Engineer: A tryptophan on a strand, near a glutamate-rich helix, marks this site on chicken RecQ-mediated genome instability protein 2.

The target is: MAGEAASPPLKVLAAQLRAAGRGAGGTWRLSRTETGRAPLCLRAVWMQGTVLQVERGGGGSARLRDGSGHFTVLGVEDVPRGRPCLSAGKYVMVMGMVRACSPEPVLRAIKMTDLSENPVHEEMWGLEVEELHRVIP

The starting nanobody is: QLQLVESGGGLVQAGGSLRLSCTASGSTGPMGWFRQGPGKEREFVAVIIWSGDYTYYVDSVKGRFTISRDNAKNTLYLQMNSLKSEDTAVYYCAANLWILGLPKAYWGKGTRVTVSS

The two are predicted to dock like this:
């Protein structure tokens, strides 16, 4: 899926991915039964978090933390702007494809961006996730 | 570059009311108010999503403050009632805007609110 026809990536928190269920065809879904809304499909996602560890080689990986939990990102060495993100302590944004949800979420990175210079991003991330989830029918 | 311009701060007696405004130079996503009191760290006060149908407040202001927005005017409001001396702070308008797949954060310069007892 390289095209503009794909649904926009869903903003999510680590805990939401970890709680995701399997849908038909191996897709991951996030339930919204408390609000009576249809489940959200979890294929491409945006996530933010602080880098905890980086593993080099084999495309590289990084373990990150948001305020809700941990997640692992694969393929970090070769994606656009991935290299500036690859230090413990950086606050980064990742767009990626969900590969696993439990016991810890795993993404394959498509884009990465270092957001460390403005702390507002981290403070607002949970609100941005909530806003998106509330406006999707 | 998005600009946020705040107004409405001032001196008010405890128990009084004040309305803050923040005009954005263009459309935004979620917007919120933060404040920094004397000798304290900046703290979240309230946030509202673009549609206006979701708001969230820090517990200390619930029932007293109301956040709202007028998207036709690109303006965010904070109605502050039953003001207390601990509400004394510089109040900042904040917004995020996604540009070309990147979130950018914007802050106003702040407006001072002083609540006298």
């Amino acid at each position: 899926m390289a095209g503009e026809a794909a649904s926009p990536p869903l903003k999510v928190l680590a805990a939401q991915l970890r709680a995701a269920g399997r849908g038909a065809g191996g897709t991951w879904r996030l339930s919204r039964t408390e609000t009576g809304r249809a489940p959200l499909c979890l294929r491409a996602v945006w996530m933010q978090g602080t880098v905890l560890q980086v593993e080099r080689g084999g495309g590289g990986s990084a373990r990150l933390r948001d305020g809700s939990g941990h997640f692992t990102v694969l393929g970090v060495e070769d994606v656009p702007r991935g290299r500036p993100c690859l230090s413990a302590g950086k606050y980064v944004m990742v767009m990626g494809m969900v590969r696993a949800c439990s016991p810890e979420p795993v993404l394959r990175a498509i884009k990465m961006t270092d957001l460390s210079e403005n702390p507002v991003h981290e403070e607002m991330w949970g609100l941005e996730v909530e806003e998106l989830h509330r406006v999707i029918p | 570059q998005l600009q946020l311009v705040e107004s409405g701060g001032g001196l008010v007696q405890a128990g009084g009311s004040l309305r803050l405004s923040c005009t954005a130079s263009g459309s935004t996503g979620p917007m919120g108010w933060f404040r920094q009191g004397p000798g304290k760290e900046r703290e979240f006060v309230a946030v509202i999503i673009w549609s206006g149908d979701y708001t969230y407040y820090v517990d200390s202001v619930k029932g007293r403050f109301t956040i709202s927005r007028d998207n036709a005017k690109n303006t965010l409001y904070l109605q502050m009632n039953s003001l207390k001396s601990e509400d004394t702070a510089v109040y900042y308008c904040a917004a995020n805007l996604w540009i070309l797949g990147l979130p950018k954060a914007y802050w106003g310069k702040g407006t001072r609110v002083t609540v006298s007892s």

Analyst: Every structure here is modelled, and every outcome is predicted from those models rather than measured. Numbering runs sequentially along each chain, and replacements are always in the binder.

Engineer: What does P30H+W98N+K104Q do? P30 rests on target E128 and E131, and K104 grazes target H121. W98 contacts target K11, W46, M93 and W125, and hydrogen-bonds to E128.

Analyst: It scores below the start, with no reliable pose. Losing W98's broad ring may matter, but that change isn't isolated.

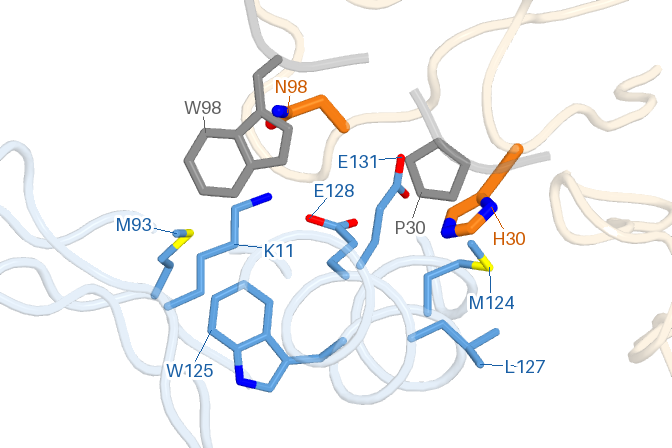
W98N and P30H near target K11, M93, W125 and E128, with old side chains gray, new ones orange and target residues blue. Each close-up shows one of several predicted models, with close polar atoms joined by dashes; a bond that most other predictions lack is treated as absent in the text.

Engineer: And P30R+N96A+A105Q? N96 touches target M124 and hydrogen-bonds to E128, while A105 meets target N118 and V120.

Analyst: It is a poorer predicted binder than the start. Its placement is uncertain, though alanine cannot keep that side-chain bond.

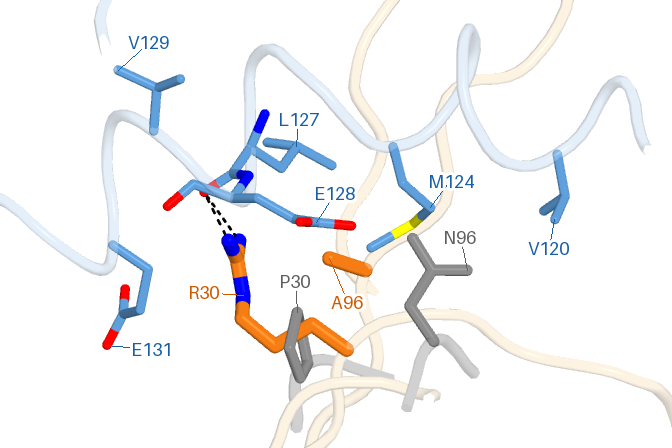
P30R and N96A near target M124, E128 and E131.

Engineer: What about W50H+W98Y+L102Y? W50 has a backbone hydrogen bond with target E131, and L102 leans on target T113.

Analyst: It comes out behind the start in the prediction, with no dependable contacts to explain why.

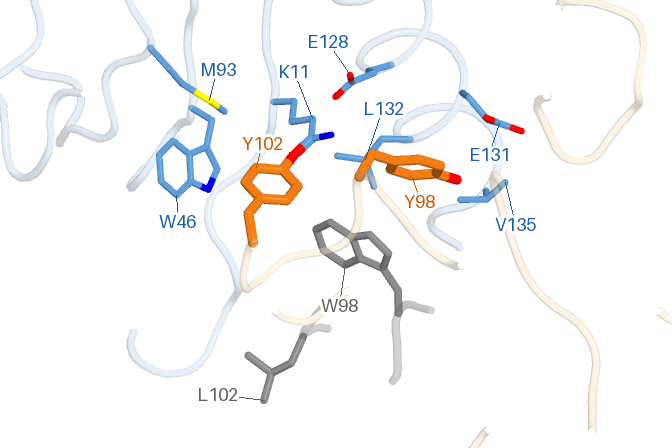
W98Y and L102Y with target W46, M93 and E128, the old binder overlaid on the new pose.

Engineer: W50N+K104T changes the residues beside target E131 and H121. How does it fare?

Analyst: It scores below the start. The pose is unresolved, so the cause stays open.

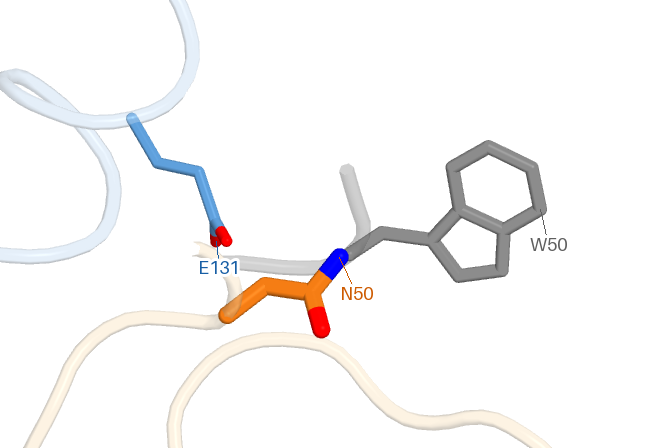
W50N near target E131.

Engineer: And Y54R+L102D? Y54 lies against target E130 and R134, and L102 against target T113.

Analyst: This mutant is expected to be a weaker binder than the start. Neither new charge can be placed reliably.

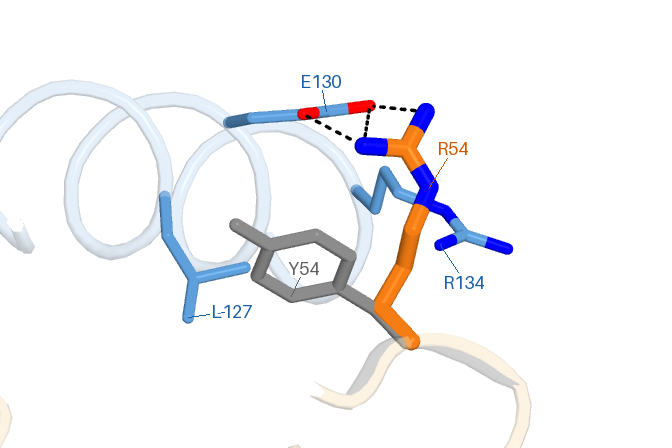
Y54R with target L127, E130 and R134, the old binder overlaid on the new pose.

Engineer: What of P30K+W50N, where both old residues contact target E131?

Analyst: It scores below the start and lacks a settled pose. Lysine might suit the nearby glutamates, but proline's rigidity may matter more.

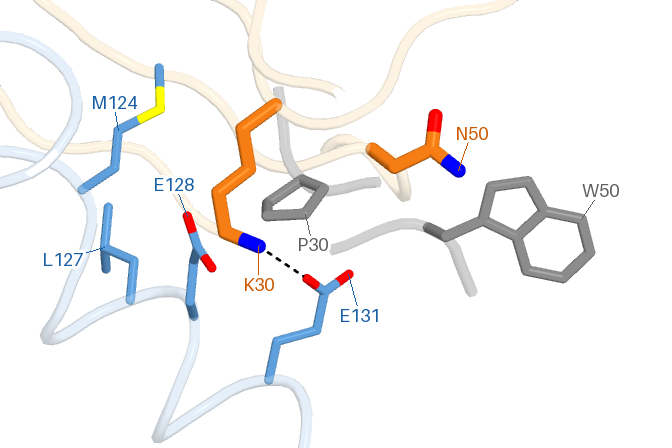
P30K and W50N near target E128 and E131.

Engineer: And K104I+A105Q, replacing residues beside target H121, N118 and V120?

Analyst: It is a poorer predicted binder than the start, and the model is too uncertain to say why.

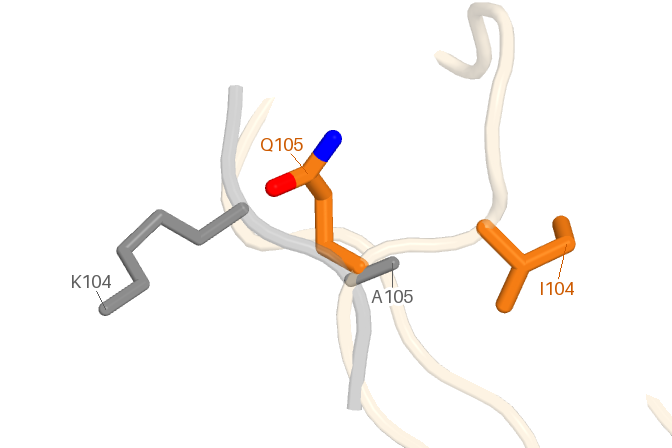
A105Q and K104I, the old binder overlaid on the new pose.

Engineer: What about G52S+N96V+L102D? G52 has no steady contact, N96 bonds to target E128, and L102 touches target T113.

Analyst: It scores far above the start and becomes the best design so far. V96 nestles against target V120, M124 and E128. D102 forms salt bridges with target R81 and K111 and a hydrogen bond to T113. S52 finds no steady partner, and W50 loses its backbone bond. Matching a nonpolar patch and a basic patch probably helps, although L102D is evidently not enough when paired with Y54R.

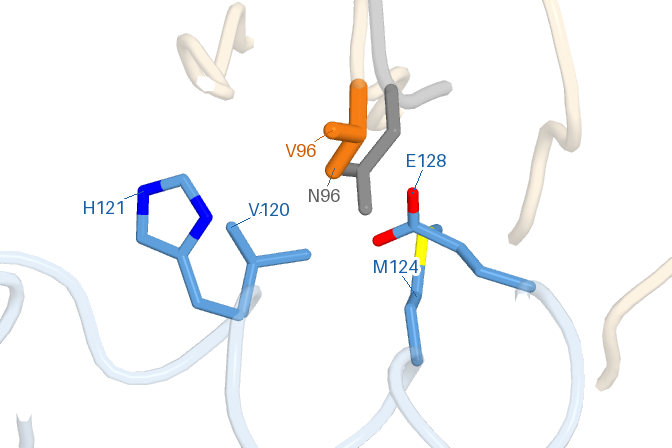
N96V near target V120, H121, M124 and E128.

Engineer: From that design, what does M31I+V96S do? M31 skims target M124, and V96 sits on the nonpolar patch.

Analyst: It comes out behind in the prediction. I31 still only skims, S96 trades packing for a hydrogen bond to target E128, and D102 loses its bridge to target R81. Position 96 seems to need nonpolar contact more than that bond.

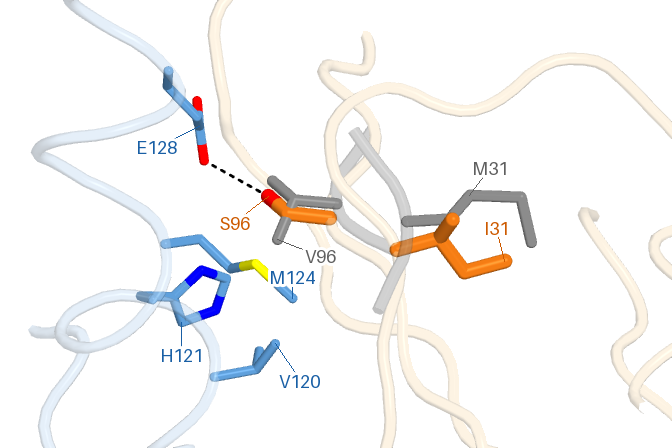
V96S and M31I near target V120, M124 and E128.

Engineer: And P30R+Y54Q? P30 touches target E128 and E131, and Y54 touches target R134.

Analyst: It is expected to be a weaker binder. R30 bridges both glutamates, and Q54 hydrogen-bonds to target R134. However, R30 approaches the positive target K11, and D102's bridge to target R81 disappears, which may outweigh those gains.

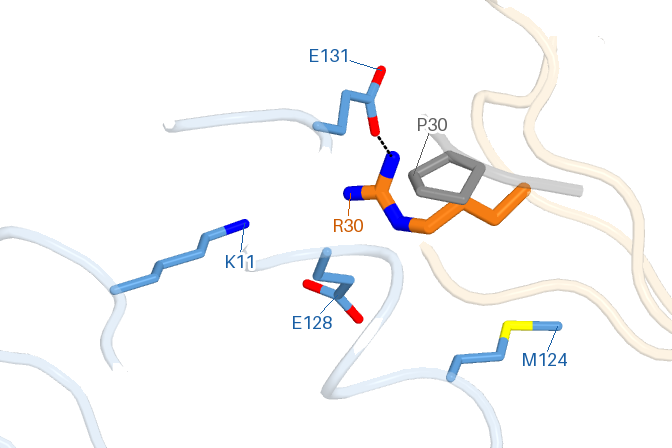
P30R near target K11, E128 and E131.

Engineer: How about G101W+A105L? G101 brushes target W46, M93 and K111, and A105 meets target N118 and V120.

Analyst: It scores far below the best design so far, with no trustworthy pose. Crowding by the larger side chains is one possibility.

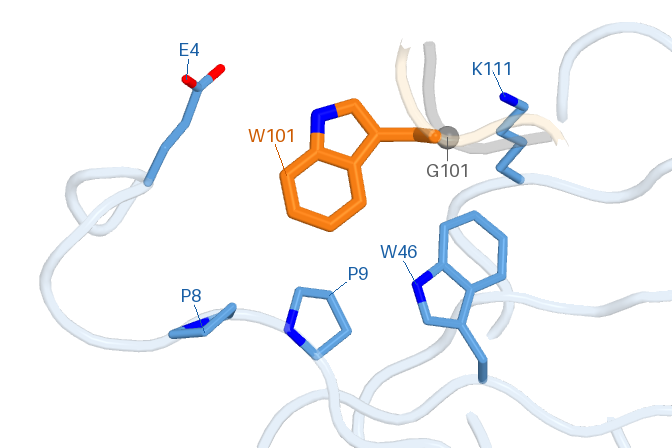
G101W near target P8, P9, W46 and K111.

Engineer: And W98K+A105T? W98 spans target K11, W46, M93 and W125, with A105 as before.

Analyst: It is a far poorer predicted binder and cannot be placed confidently. Plausibly, lysine loses the ring's packing and repels target K11, though threonine may contribute.

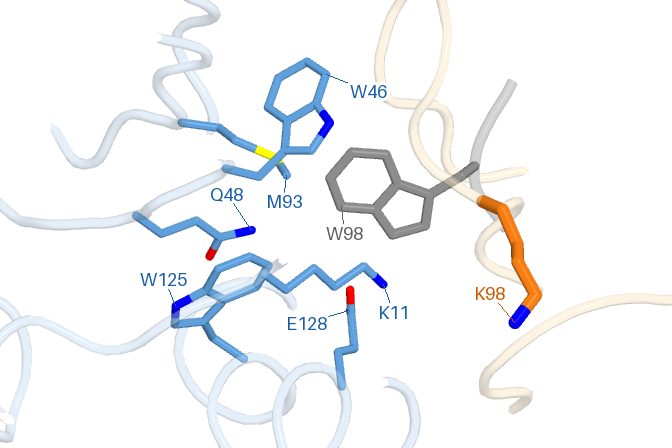
W98K near target K11, W46, M93 and W125.

Engineer: What does W50R+Y54R do? W50 now has no steady contact, and Y54 rests on target R134.

Analyst: It comes out ahead in the prediction and is carried forward. R50 makes a backbone hydrogen bond with target E131, and R54 forms a salt bridge with target E130, despite the like charge of R134 nearby. Positive charge probably suits this acidic stretch of helix.

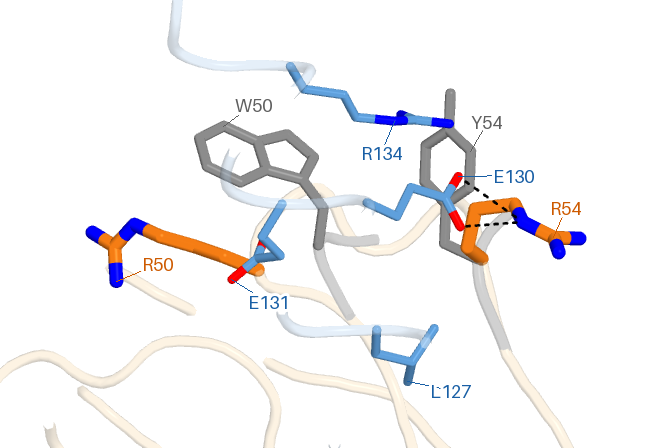
Y54R and W50R with target E130, E131 and R134, the old binder overlaid on the new pose.

Engineer: And R50M+D53Q+W98Y? R50 has that backbone bond, D53 bridges to target R134, and W98 keeps its usual partners.

Analyst: It scores below the best design so far. M50 and Q53 lose steady contact. Y98 keeps the bond to target E128 but no longer packs against target W46. Any of these losses could be responsible.

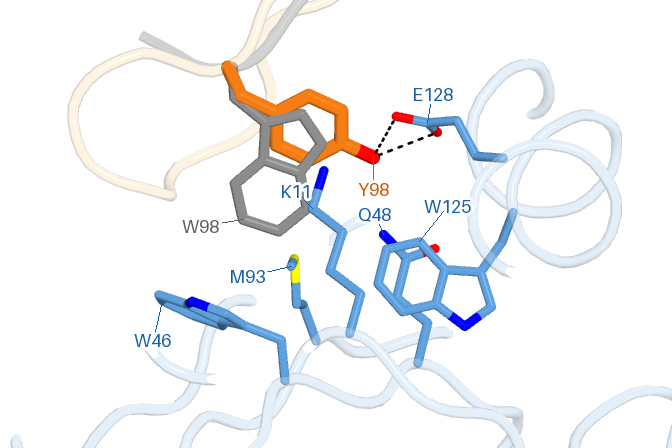
W98Y near target W46, M93, W125 and E128.

Engineer: What about P30A+D53S+V96N? P30 touches target L127, E128 and E131, D53 pairs with target R134, and V96 covers target V120, H121, M124 and E128.

Analyst: It is expected to be a much weaker binder. No clear pose emerges, but returning a polar residue to the nonpolar patch may be part of the cost.

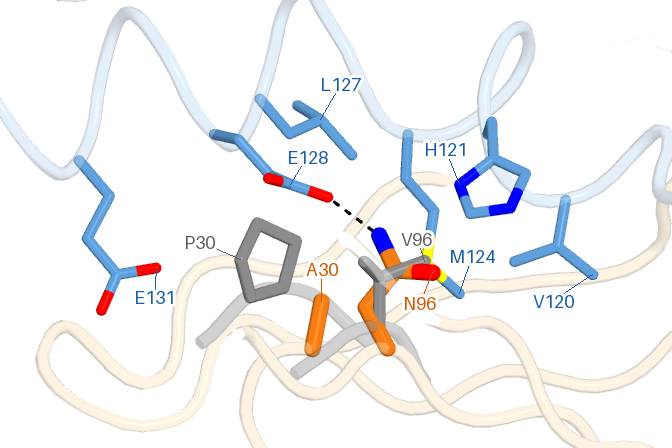
V96N and P30A near target V120, M124, L127 and E128.

Engineer: And P30I+I48N+R50H? P30 and R50 contact target E131, while I48 grazes target L127.

Analyst: This mutant is a poorer predicted binder. I30 meets target M124 and E128, but N48 and H50 have no steady partners. V96 loses target M124 and D53 loses its salt bridge, suggesting a disturbed fit along the helix.

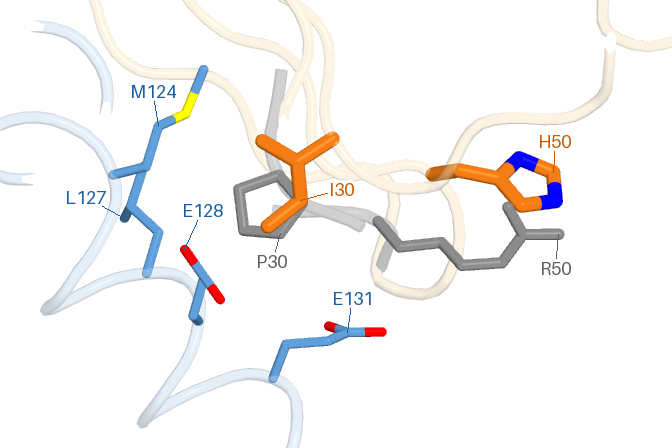
P30I and R50H near target M124, L127, E128 and E131.

Engineer: How does I49S+D53G fare? I49 leans on target L127, and D53 bridges to target R134.

Analyst: It is expected to be a stronger binder and becomes the best design so far. S49 still touches target L127. The D53 bridge goes, as do R50's bond with target E131 and D102's with target T113. In exchange, binder S51 and S52 hydrogen-bond to target E131 and E130 respectively, and R54 is no longer close to target R134. Smaller residues may let the loop settle differently.

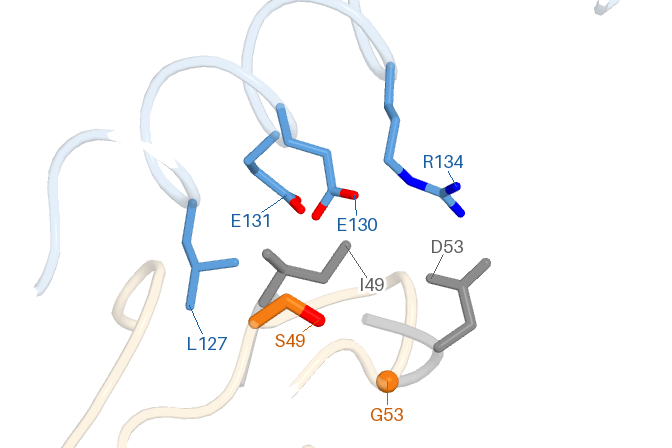
I49S and D53G near target L127, E130, E131 and R134.

Engineer: And P30A+V96D+P103V? P30 touches target M124, L127 and E128; V96 touches target V120, H121 and M124; P103 touches target M93, L115 and H121.

Analyst: It comes out far behind in the prediction, without a credible pose. Aspartate probably suits neither the nonpolar patch nor nearby target E128, and removing two prolines may loosen the loops.

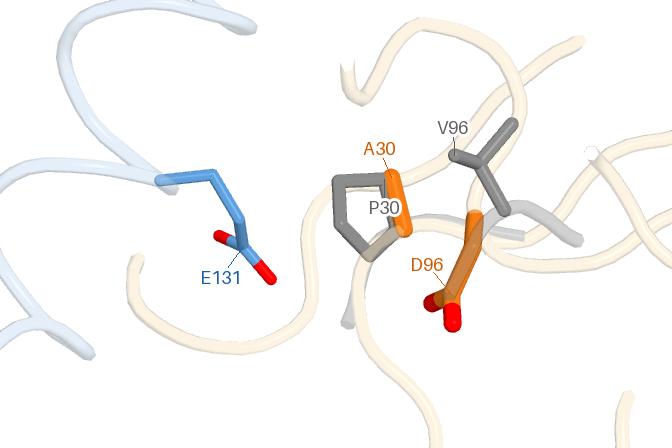
P30A and V96D with target E131, the old binder overlaid on the new pose.

Engineer: What about L100Y+G101W? L100 brushes target K111, with which G101 makes a backbone hydrogen bond.

Analyst: It scores about level, so neither replacement is kept. Y100 has no steady contact, while W101 reaches target P8, P9 and W46. P103 loses target L115, perhaps offsetting that gain. Since tryptophan can fit here, the drop with G101W+A105L may owe more to leucine, although the parent designs differ.

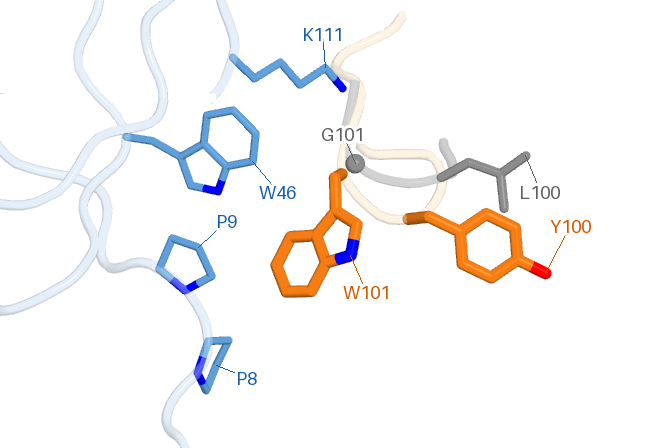
G101W and L100Y near target P8, P9, W46 and K111.

Engineer: Which design is best overall?

Analyst: The one carrying I49S+W50R+G52S+D53G+Y54R+N96V+L102D. It is a far better predicted binder than the start, with a confidently modelled interface.

Its sequence is: QLQLVESGGGLVQAGGSLRLSCTASGSTGPMGWFRQGPGKEREFVAVISRSSGRTYYVDSVKGRFTISRDNAKNTLYLQMNSLKSEDTAVYYCAAVLWILGDPKAYWGKGTRVTVSS

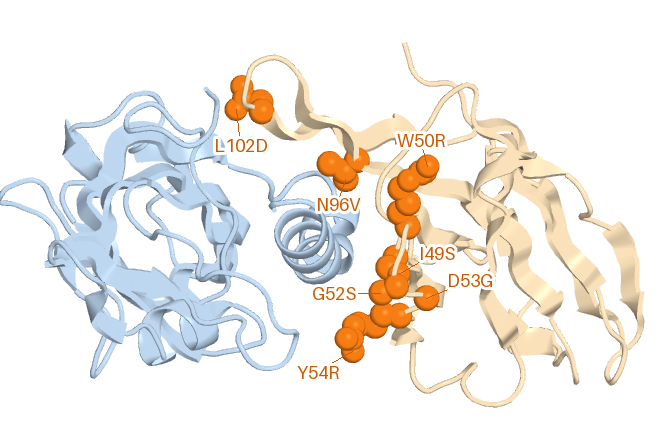
The final complex, with the target pale blue, the binder pale orange and side chains that differ from the start as orange spheres.

Engineer: So what does this target want from a binder?

Analyst: The predictions favor a large aromatic residue at binder position 98, with tryptophan spanning target K11, W46, M93 and W125 and bonding to E128. They favor a compact nonpolar residue at 96 against target V120, H121 and M124, and an acid at 102 facing target R81 and K111. Along the acidic helix, they favor small residues at 49 and 53, serines at 51 and 52 as hydrogen-bond partners, and arginine at 54 for target E130. Binder P30 and P103 supply further packing.

They disfavor polar or charged residues at 96, and every mutant replacing P30, W98 or A105 scores below its parent. Because the replacements come in groups, those preferences are inferences, but they argue against giving up close packing merely to add a charge or a hydrogen bond.